Interviewer: A tyrosine on one of the target's helices offers a binder both an aromatic face and a hydroxyl. It belongs to an FR47-like protein from Eubacteriales.

The target's sequence is: MGKGIMKMIFRNGERSDSVELIEMRVEYLKEDWGTLTEEQETAIRKQLPDYMERHLGGNLTAYVAEENGRLAGTVLMMVVEKLAGPSAINGKTGTLMNVYVRPEYRKLGLGAKLVTMALEDARRKELCHVDLHATVQGKKLYEYLGFQKSESHYTPMVFEL

The starting design, an 87-residue minibinder, is: SSEEEREEIKEMIEMTKYMIKEAMAEIDTLKDMKEEAEKEIKEEADKDKEKAKKLKKKVKEYKKQIKEAQKELKKLQKKLKKLIKQL

The predicted pose of the binder on its target:
Amino acid sequence: MGKGIMKMIFRNGERSDSVELIEMRVEYLKEDWGTLTEEQETAIRKQLPDYMERHLGGNLTAYVAEENGRLAGTVLMMVVEKLAGPSAINGKTGTLMNVYVRPEYRKLGLGAKLVTMALEDARRKELCHVDLHATVQGKKLYEYLGFQKSESHYTPMVFEL
Amino acid sequence: SSEEEREEIKEMIEMTKYMIKEAMAEIDTLKDMKEEAEKEIKEEADKDKEKAKKLKKKVKEYKKQIKEAQKELKKLQKKLKKLIKQL
């Protein structure tokens, strides 16, 4: 072990984190999609500040890892209340988004811990379940953390506008 | 203090356990990618020999990455055992 072992702080994201959260959202999308066009990035960056203002600390929770005032990684969880039914008896569910750790902080357990923090918060919030759309790279980690492939009672369908 | 040292060790244990989960996930992801490439090689062998050569290179690289990740996993498991003994 070397000198200067990093002290990582794990906490909920706050409004003051919004600029970094937006940057990590854009970084996540660029990595996931390969690239973003200038038009796509401009539109996304236009939407995100107001979105964070309206939702962060309400139905959107950020879980962040921080070192020396800089975010190393994040997980976002959106809580949605819909009509109750057998698949969500109290109508409350969560969706994980933007599971992202900056490249220089990878392989240090941050992603696994941040997802675990979100799941612990989901239990405190009494959510019926937490879902996500796994990338190929993330799928096995989520399985080790207890996620299972979703078996839907329904067929998902889409109408493009 | 001794209490501060003990809590630091507990934090290190927790983070090492997360690192182990990530290492295990990486190994399994690489195995799946290797397996998919091997399946594609078998399906494409008669159609495009150059594509099959490129896929064989990928399989060899995945095997190397799996070995390296398994070595790292063993190091993390040893680290975890040592940390637990310090409690």

How do the two meet?

Designer: Every structure and binding effect we discuss is a computational prediction, not a measurement. That tyrosine is Tyr144, and the binder's first helix meets it with Met24, Ala25 and Asp28. The binder's Glu22 hydrogen-bonds to the target backbone at Gly109, Gly111 and Ala112, with Met15 and Tyr18 packing nearby. Its Glu14, Glu26 and Asp32 form salt bridges with the target's Lys113, Lys107 and Lys140, respectively.

Interviewer: Take A25L. The binder's Ala25 sits against the target's Lys140, Leu141 and Tyr144. If that were the only difference, would binding remain the same?

Designer: No, predicted binding falls sharply, and the mutant has no reliable docked arrangement. Alanine's methyl probably fills the available space, so leucine's branched chain would push the helices apart. The starting design remains the current lead.

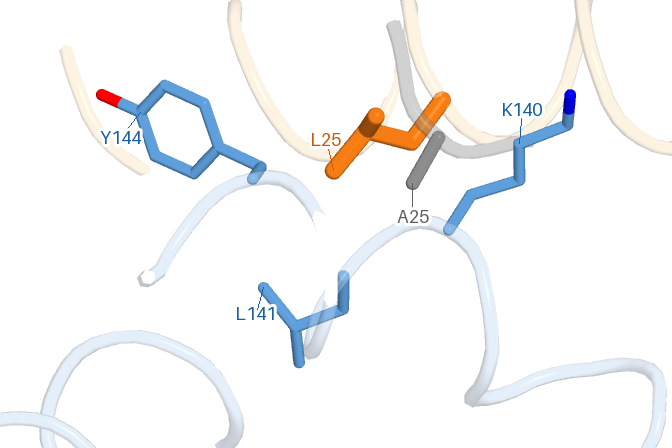
A25L beside the target's Lys140, Leu141 and Tyr144, with the old side chain gray, the new one orange and target residues blue. Throughout, dashed lines are the polar contacts of just the one model drawn; the discussion ignores those that don't recur across predictions.

Interviewer: Q65E changes a glutamine on the binder's second helix that has no lasting hold on the target. Does this mutant bind less well than the current lead?

Designer: No, it is predicted to bind about as well. Glutamate also stays clear, so its charge presumably has nothing to act on across the interface. Gln65 stays.

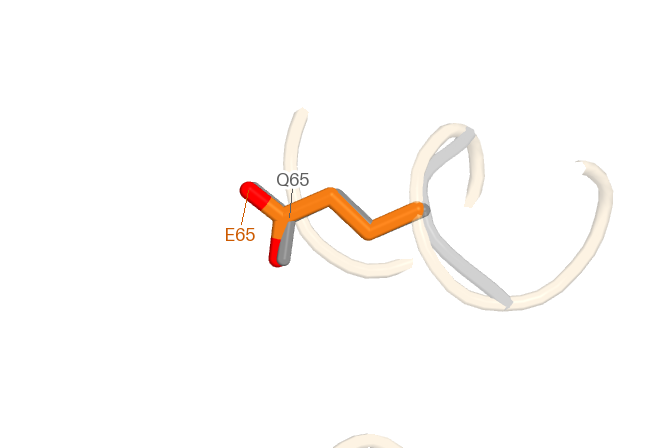
Q65E, with no target residue close enough to draw.

Interviewer: The binder's Lys39 is on the first helix, without a regular target partner. What does K39V do to affinity?

Designer: Nothing meaningful; computed affinity holds steady. Valine finds no partner either. It is generally less suited to helices than lysine, but that seems tolerable here. The lead is unchanged.

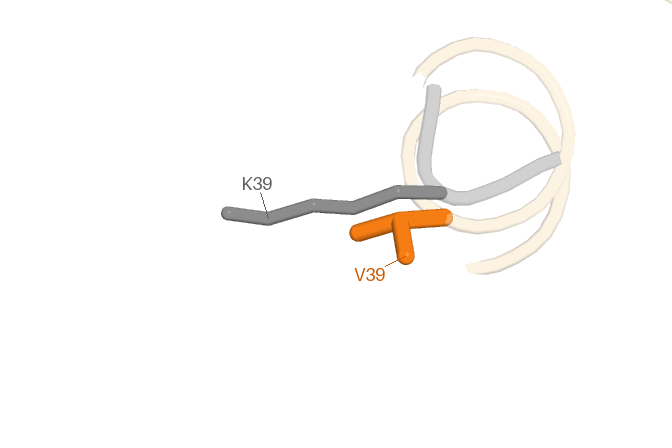
K39V, with no target residue within drawing range.

Interviewer: Glu50, on the binder's second helix, is also off the interface. With E50A alone, would binding stay the same?

Designer: Yes, in the prediction it does, and the substitution is not kept. Alanine makes no stable contact and suits a helix, which may be why losing the charge costs nothing evident.

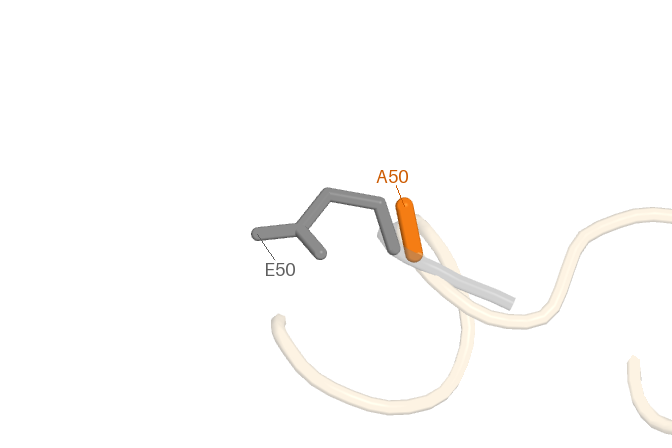
E50A, with no target residue near enough to show.

Interviewer: The binder's Met19 rests on Lys107 and Leu108 in a target loop. Does M19A bind less well?

Designer: No, modelled binding is about equal. Alanine still touches Leu108 but loses Lys107, while the binder's Met15 picks up the target's Leu110. Either that compensates or the long side chain contributes little. The lead keeps Met19.

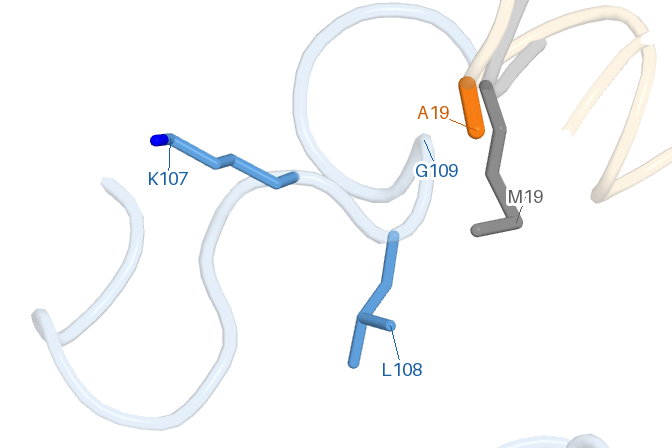
M19A beside the target's Lys107, Leu108 and Gly109.

Interviewer: What about K75Q? Lys75, on the binder's second helix, doesn't consistently reach the target.

Designer: Expected affinity is essentially unchanged, as is the lead. Glutamine is no more engaged, and one long polar residue probably serves as well as another there.

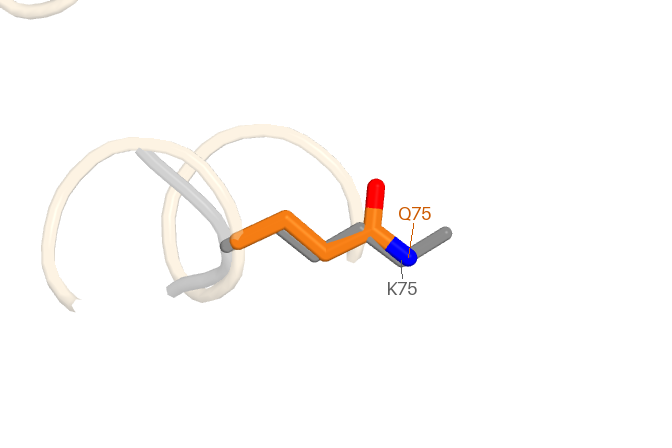
K75Q, with no target residue close enough to appear.

Interviewer: The binder's Met15 lies against the target's Phe10, Gly109 and Lys113. If M15I were the only change, would binding remain the same?

Designer: No, it is predicted to decrease, so methionine stays. Isoleucine retains Gly109 and Lys113 and touches the target's Ile5, but loses Phe10. Both side chains are hydrophobic, so shape is the likely issue: flexible methionine can extend to the aromatic ring, whereas isoleucine is shorter and branches close to the backbone.

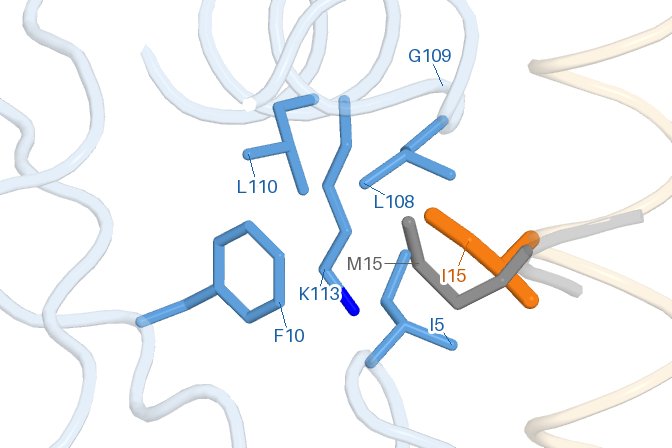
M15I among the target's Ile5, Phe10, Gly109 and Lys113.

Interviewer: E14M replaces the binder glutamate that pairs with the target's Lys113. Does that mutant bind less well?

Designer: No, about as well by prediction. The salt bridge goes, and methionine lies against Lys113 instead. Lysine has a hydrocarbon stem beneath its charged tip, so nonpolar contact may stand in for the ion pair. With no gain, Glu14 stays.

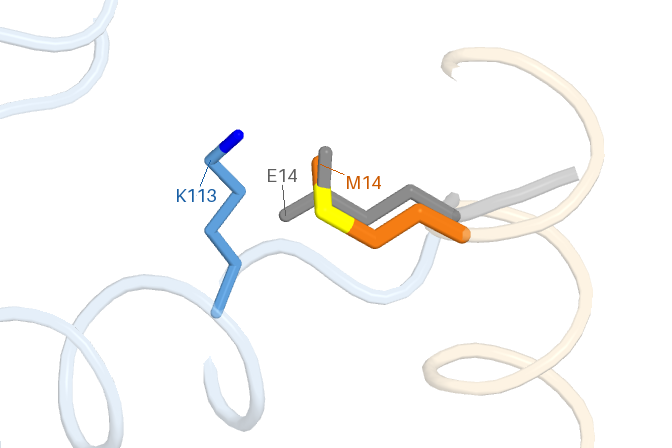
E14M next to the target's Lys113.

Interviewer: Lys54 is on the binder's second helix and has no persistent target contact. What does K54Y do to affinity?

Designer: It raises predicted affinity greatly, and this mutant becomes the current lead. Tyrosine has no persistent target contact either, so the contacts don't explain the gain. The ring might steady the binder's own fold, but that is conjecture.

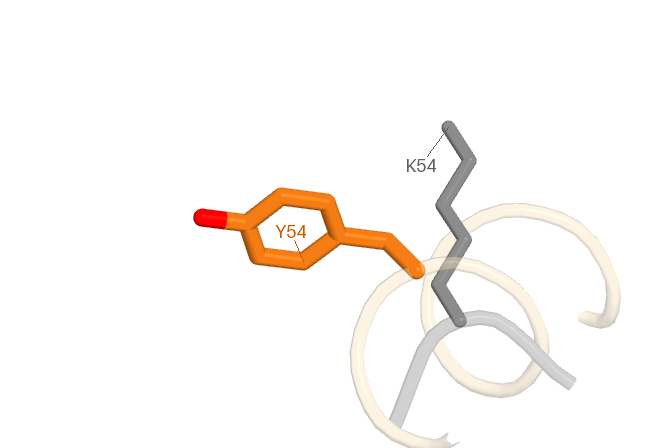
K54Y, with no target residue in range to be drawn.

Interviewer: The binder's Met24 leans on the target's Tyr144. If M24K were the only difference from the new lead, would binding remain the same?

Designer: No, computed binding drops steeply, and Met24 is retained. Lysine still lies against Tyr144, so simply touching the ring isn't enough. Methionine's nonpolar chain and sulfur suit an aromatic face. Lysine probably pays to shed water there, and its charge may be unwelcome near the target's Lys140.

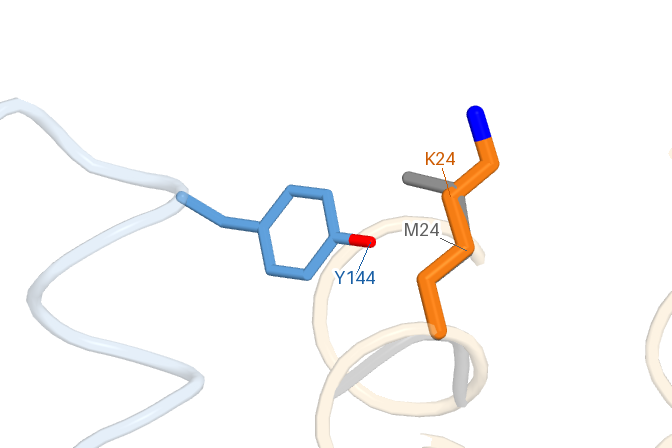
M24K against the target's Tyr144.

Interviewer: Q65E comes up again, now with Tyr54 in the binder and Gln65 still off the interface. Does it bind less well than the lead?

Designer: No, the prediction is again about level. Glutamate still finds no target partner, so the position seems indifferent to this swap in both backgrounds. It is not carried forward.

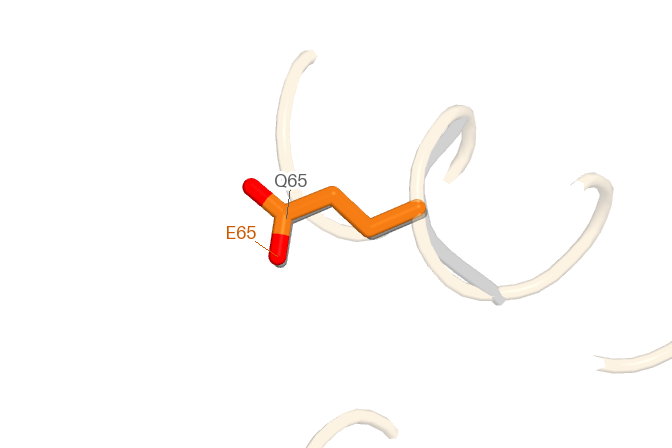
Q65E in the Tyr54 background, with no target residue close enough to draw.

Interviewer: Lys21, on the binder's first helix, only grazes the target's Leu141, Tyr144 and Leu145. What does K21I do to affinity?

Designer: It raises modelled affinity, making K54Y/K21I the current lead. Isoleucine settles against Tyr144 and Leu145. Elsewhere, the binder's Met19 gains contact with the target's Met1, and the binder's Glu22 loses its contact with Leu141. The likely benefit is that a compact hydrophobic side chain covers a nonpolar patch that charged lysine suits poorly.

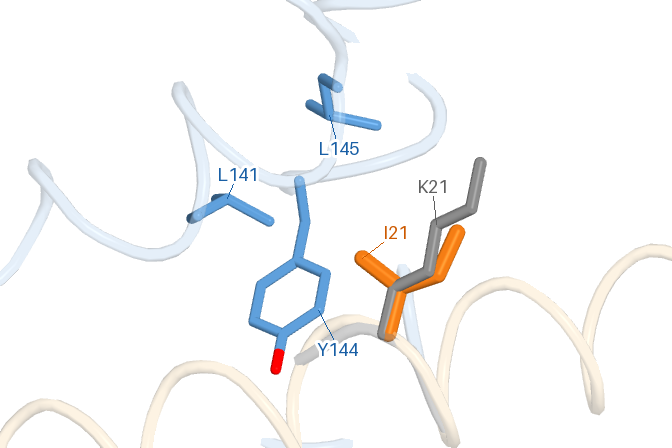
K21I beside the target's Leu141, Tyr144 and Leu145.

Interviewer: Leu76, on the binder's second helix, makes no sustained contact with the target. With L76Y alone, would binding stay the same?

Designer: Yes, it is expected to stay about the same. Tyrosine just brushes the target's Lys107, and the binder's Met19 lets go of the target's Met1. Both changes appear too marginal to matter, and Leu76 stays.

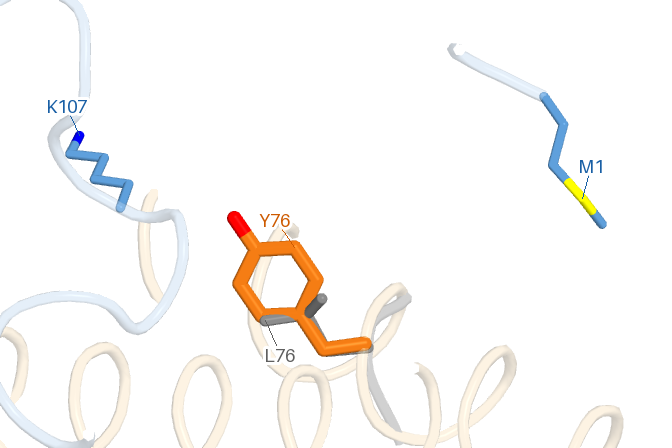
L76Y near the target's Met1 and Lys107.

Interviewer: The binder's Lys79, further along that helix, skims the target's Gly2. Does K79L bind less well?

Designer: No, just about as well in the prediction. Leucine makes no dependable contact, which suggests that the faint touch on Gly2 is worth little. The lead is unchanged.

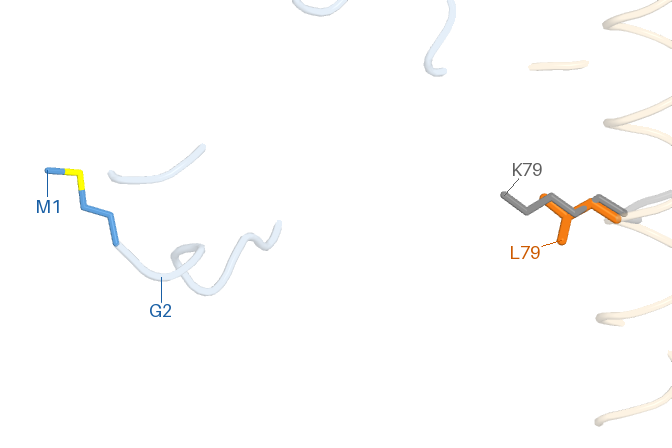
K79L near the target's Met1 and Gly2.

Interviewer: Met12 is on the binder's first helix, without a firm target contact. What does M12K do to affinity?

Designer: Nothing appreciable to the computed affinity, so it isn't adopted. Lysine doesn't engage the target either. The contact between the binder's Met19 and the target's Met1 disappears again, another sign that it is dispensable.

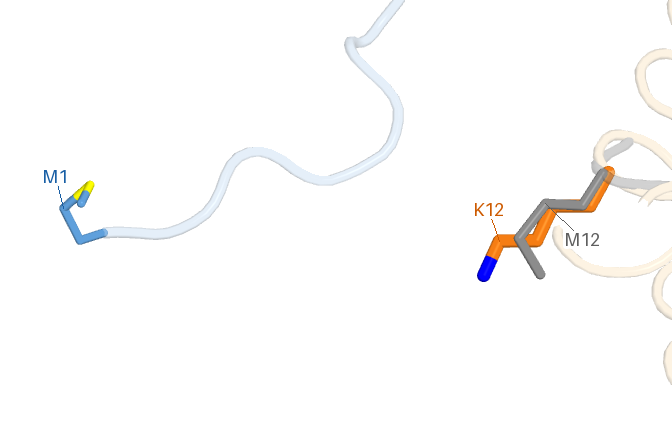
M12K near the target's Met1.

Interviewer: K79M returns to the binder lysine that skims the target's Gly2. If that were the only difference, would binding remain the same?

Designer: Yes, predicted binding holds, and Lys79 stays. Methionine, like leucine, gains no stable contact. A hydrophobic side chain apparently finds nothing to grip from this position.

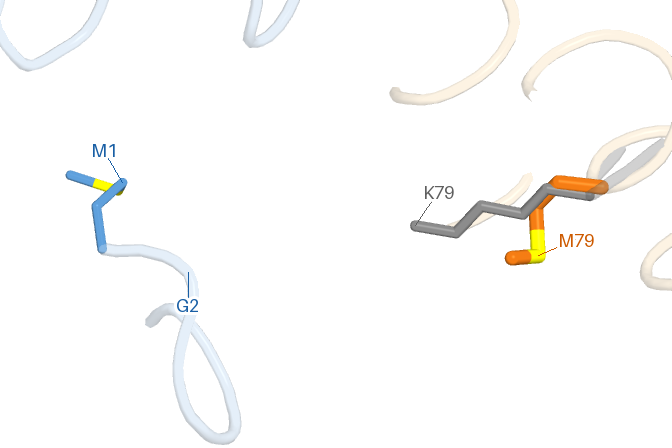
K79M near the target's Met1 and Gly2.

Interviewer: Which design is best overall?

Designer: K54Y/K21I, which is predicted to bind far better than the starting design, with a confidently modelled interface.

Its sequence is: SSEEEREEIKEMIEMTKYMIIEAMAEIDTLKDMKEEAEKEIKEEADKDKEKAKYLKKKVKEYKKQIKEAQKELKKLQKKLKKLIKQL

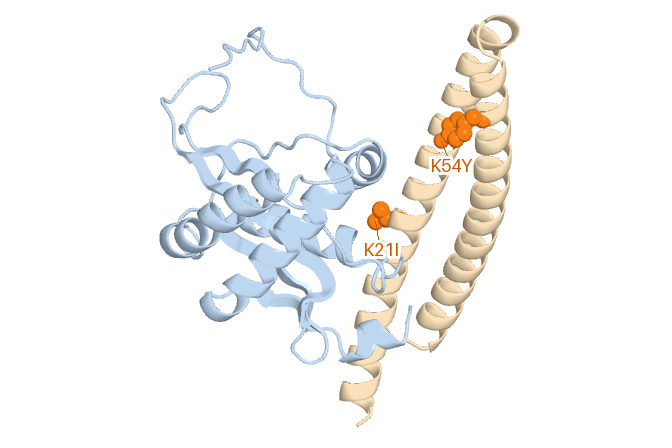
The final complex, with the target pale blue, the binder pale orange and the side chains that differ from the start as orange spheres.

Interviewer: So what does this target want from a binder?

Designer: The predictions favor a helix with well-fitted nonpolar side chains around the target's Tyr144: isoleucine at binder position 21, methionine at 24 and a small alanine at 25. At 15, they favor methionine, which reaches the target's Phe10.

The modelled interface also includes the binder's Tyr18 against the target's Ala112, Lys113 and Thr116, and its Glu22 hydrogen-bonding to the backbone from Gly109 through Ala112. The binder's Asp28 hydrogen-bonds to Tyr144, while its Glu26 and Asp32 pair with the target's Lys107 and Lys140. None of those binder residues is varied here, so their individual worth is unknown.

Binder position 14 accepts glutamate or methionine, and 19 accepts methionine or alanine. Away from the interface, most substitutions make little predicted difference, though tyrosine at 54 is strongly favored for reasons the contacts leave open. The predictions argue against leucine's bulk at 25, isoleucine's branching at 15, and lysine at 21 or 24 beside the target's tyrosine.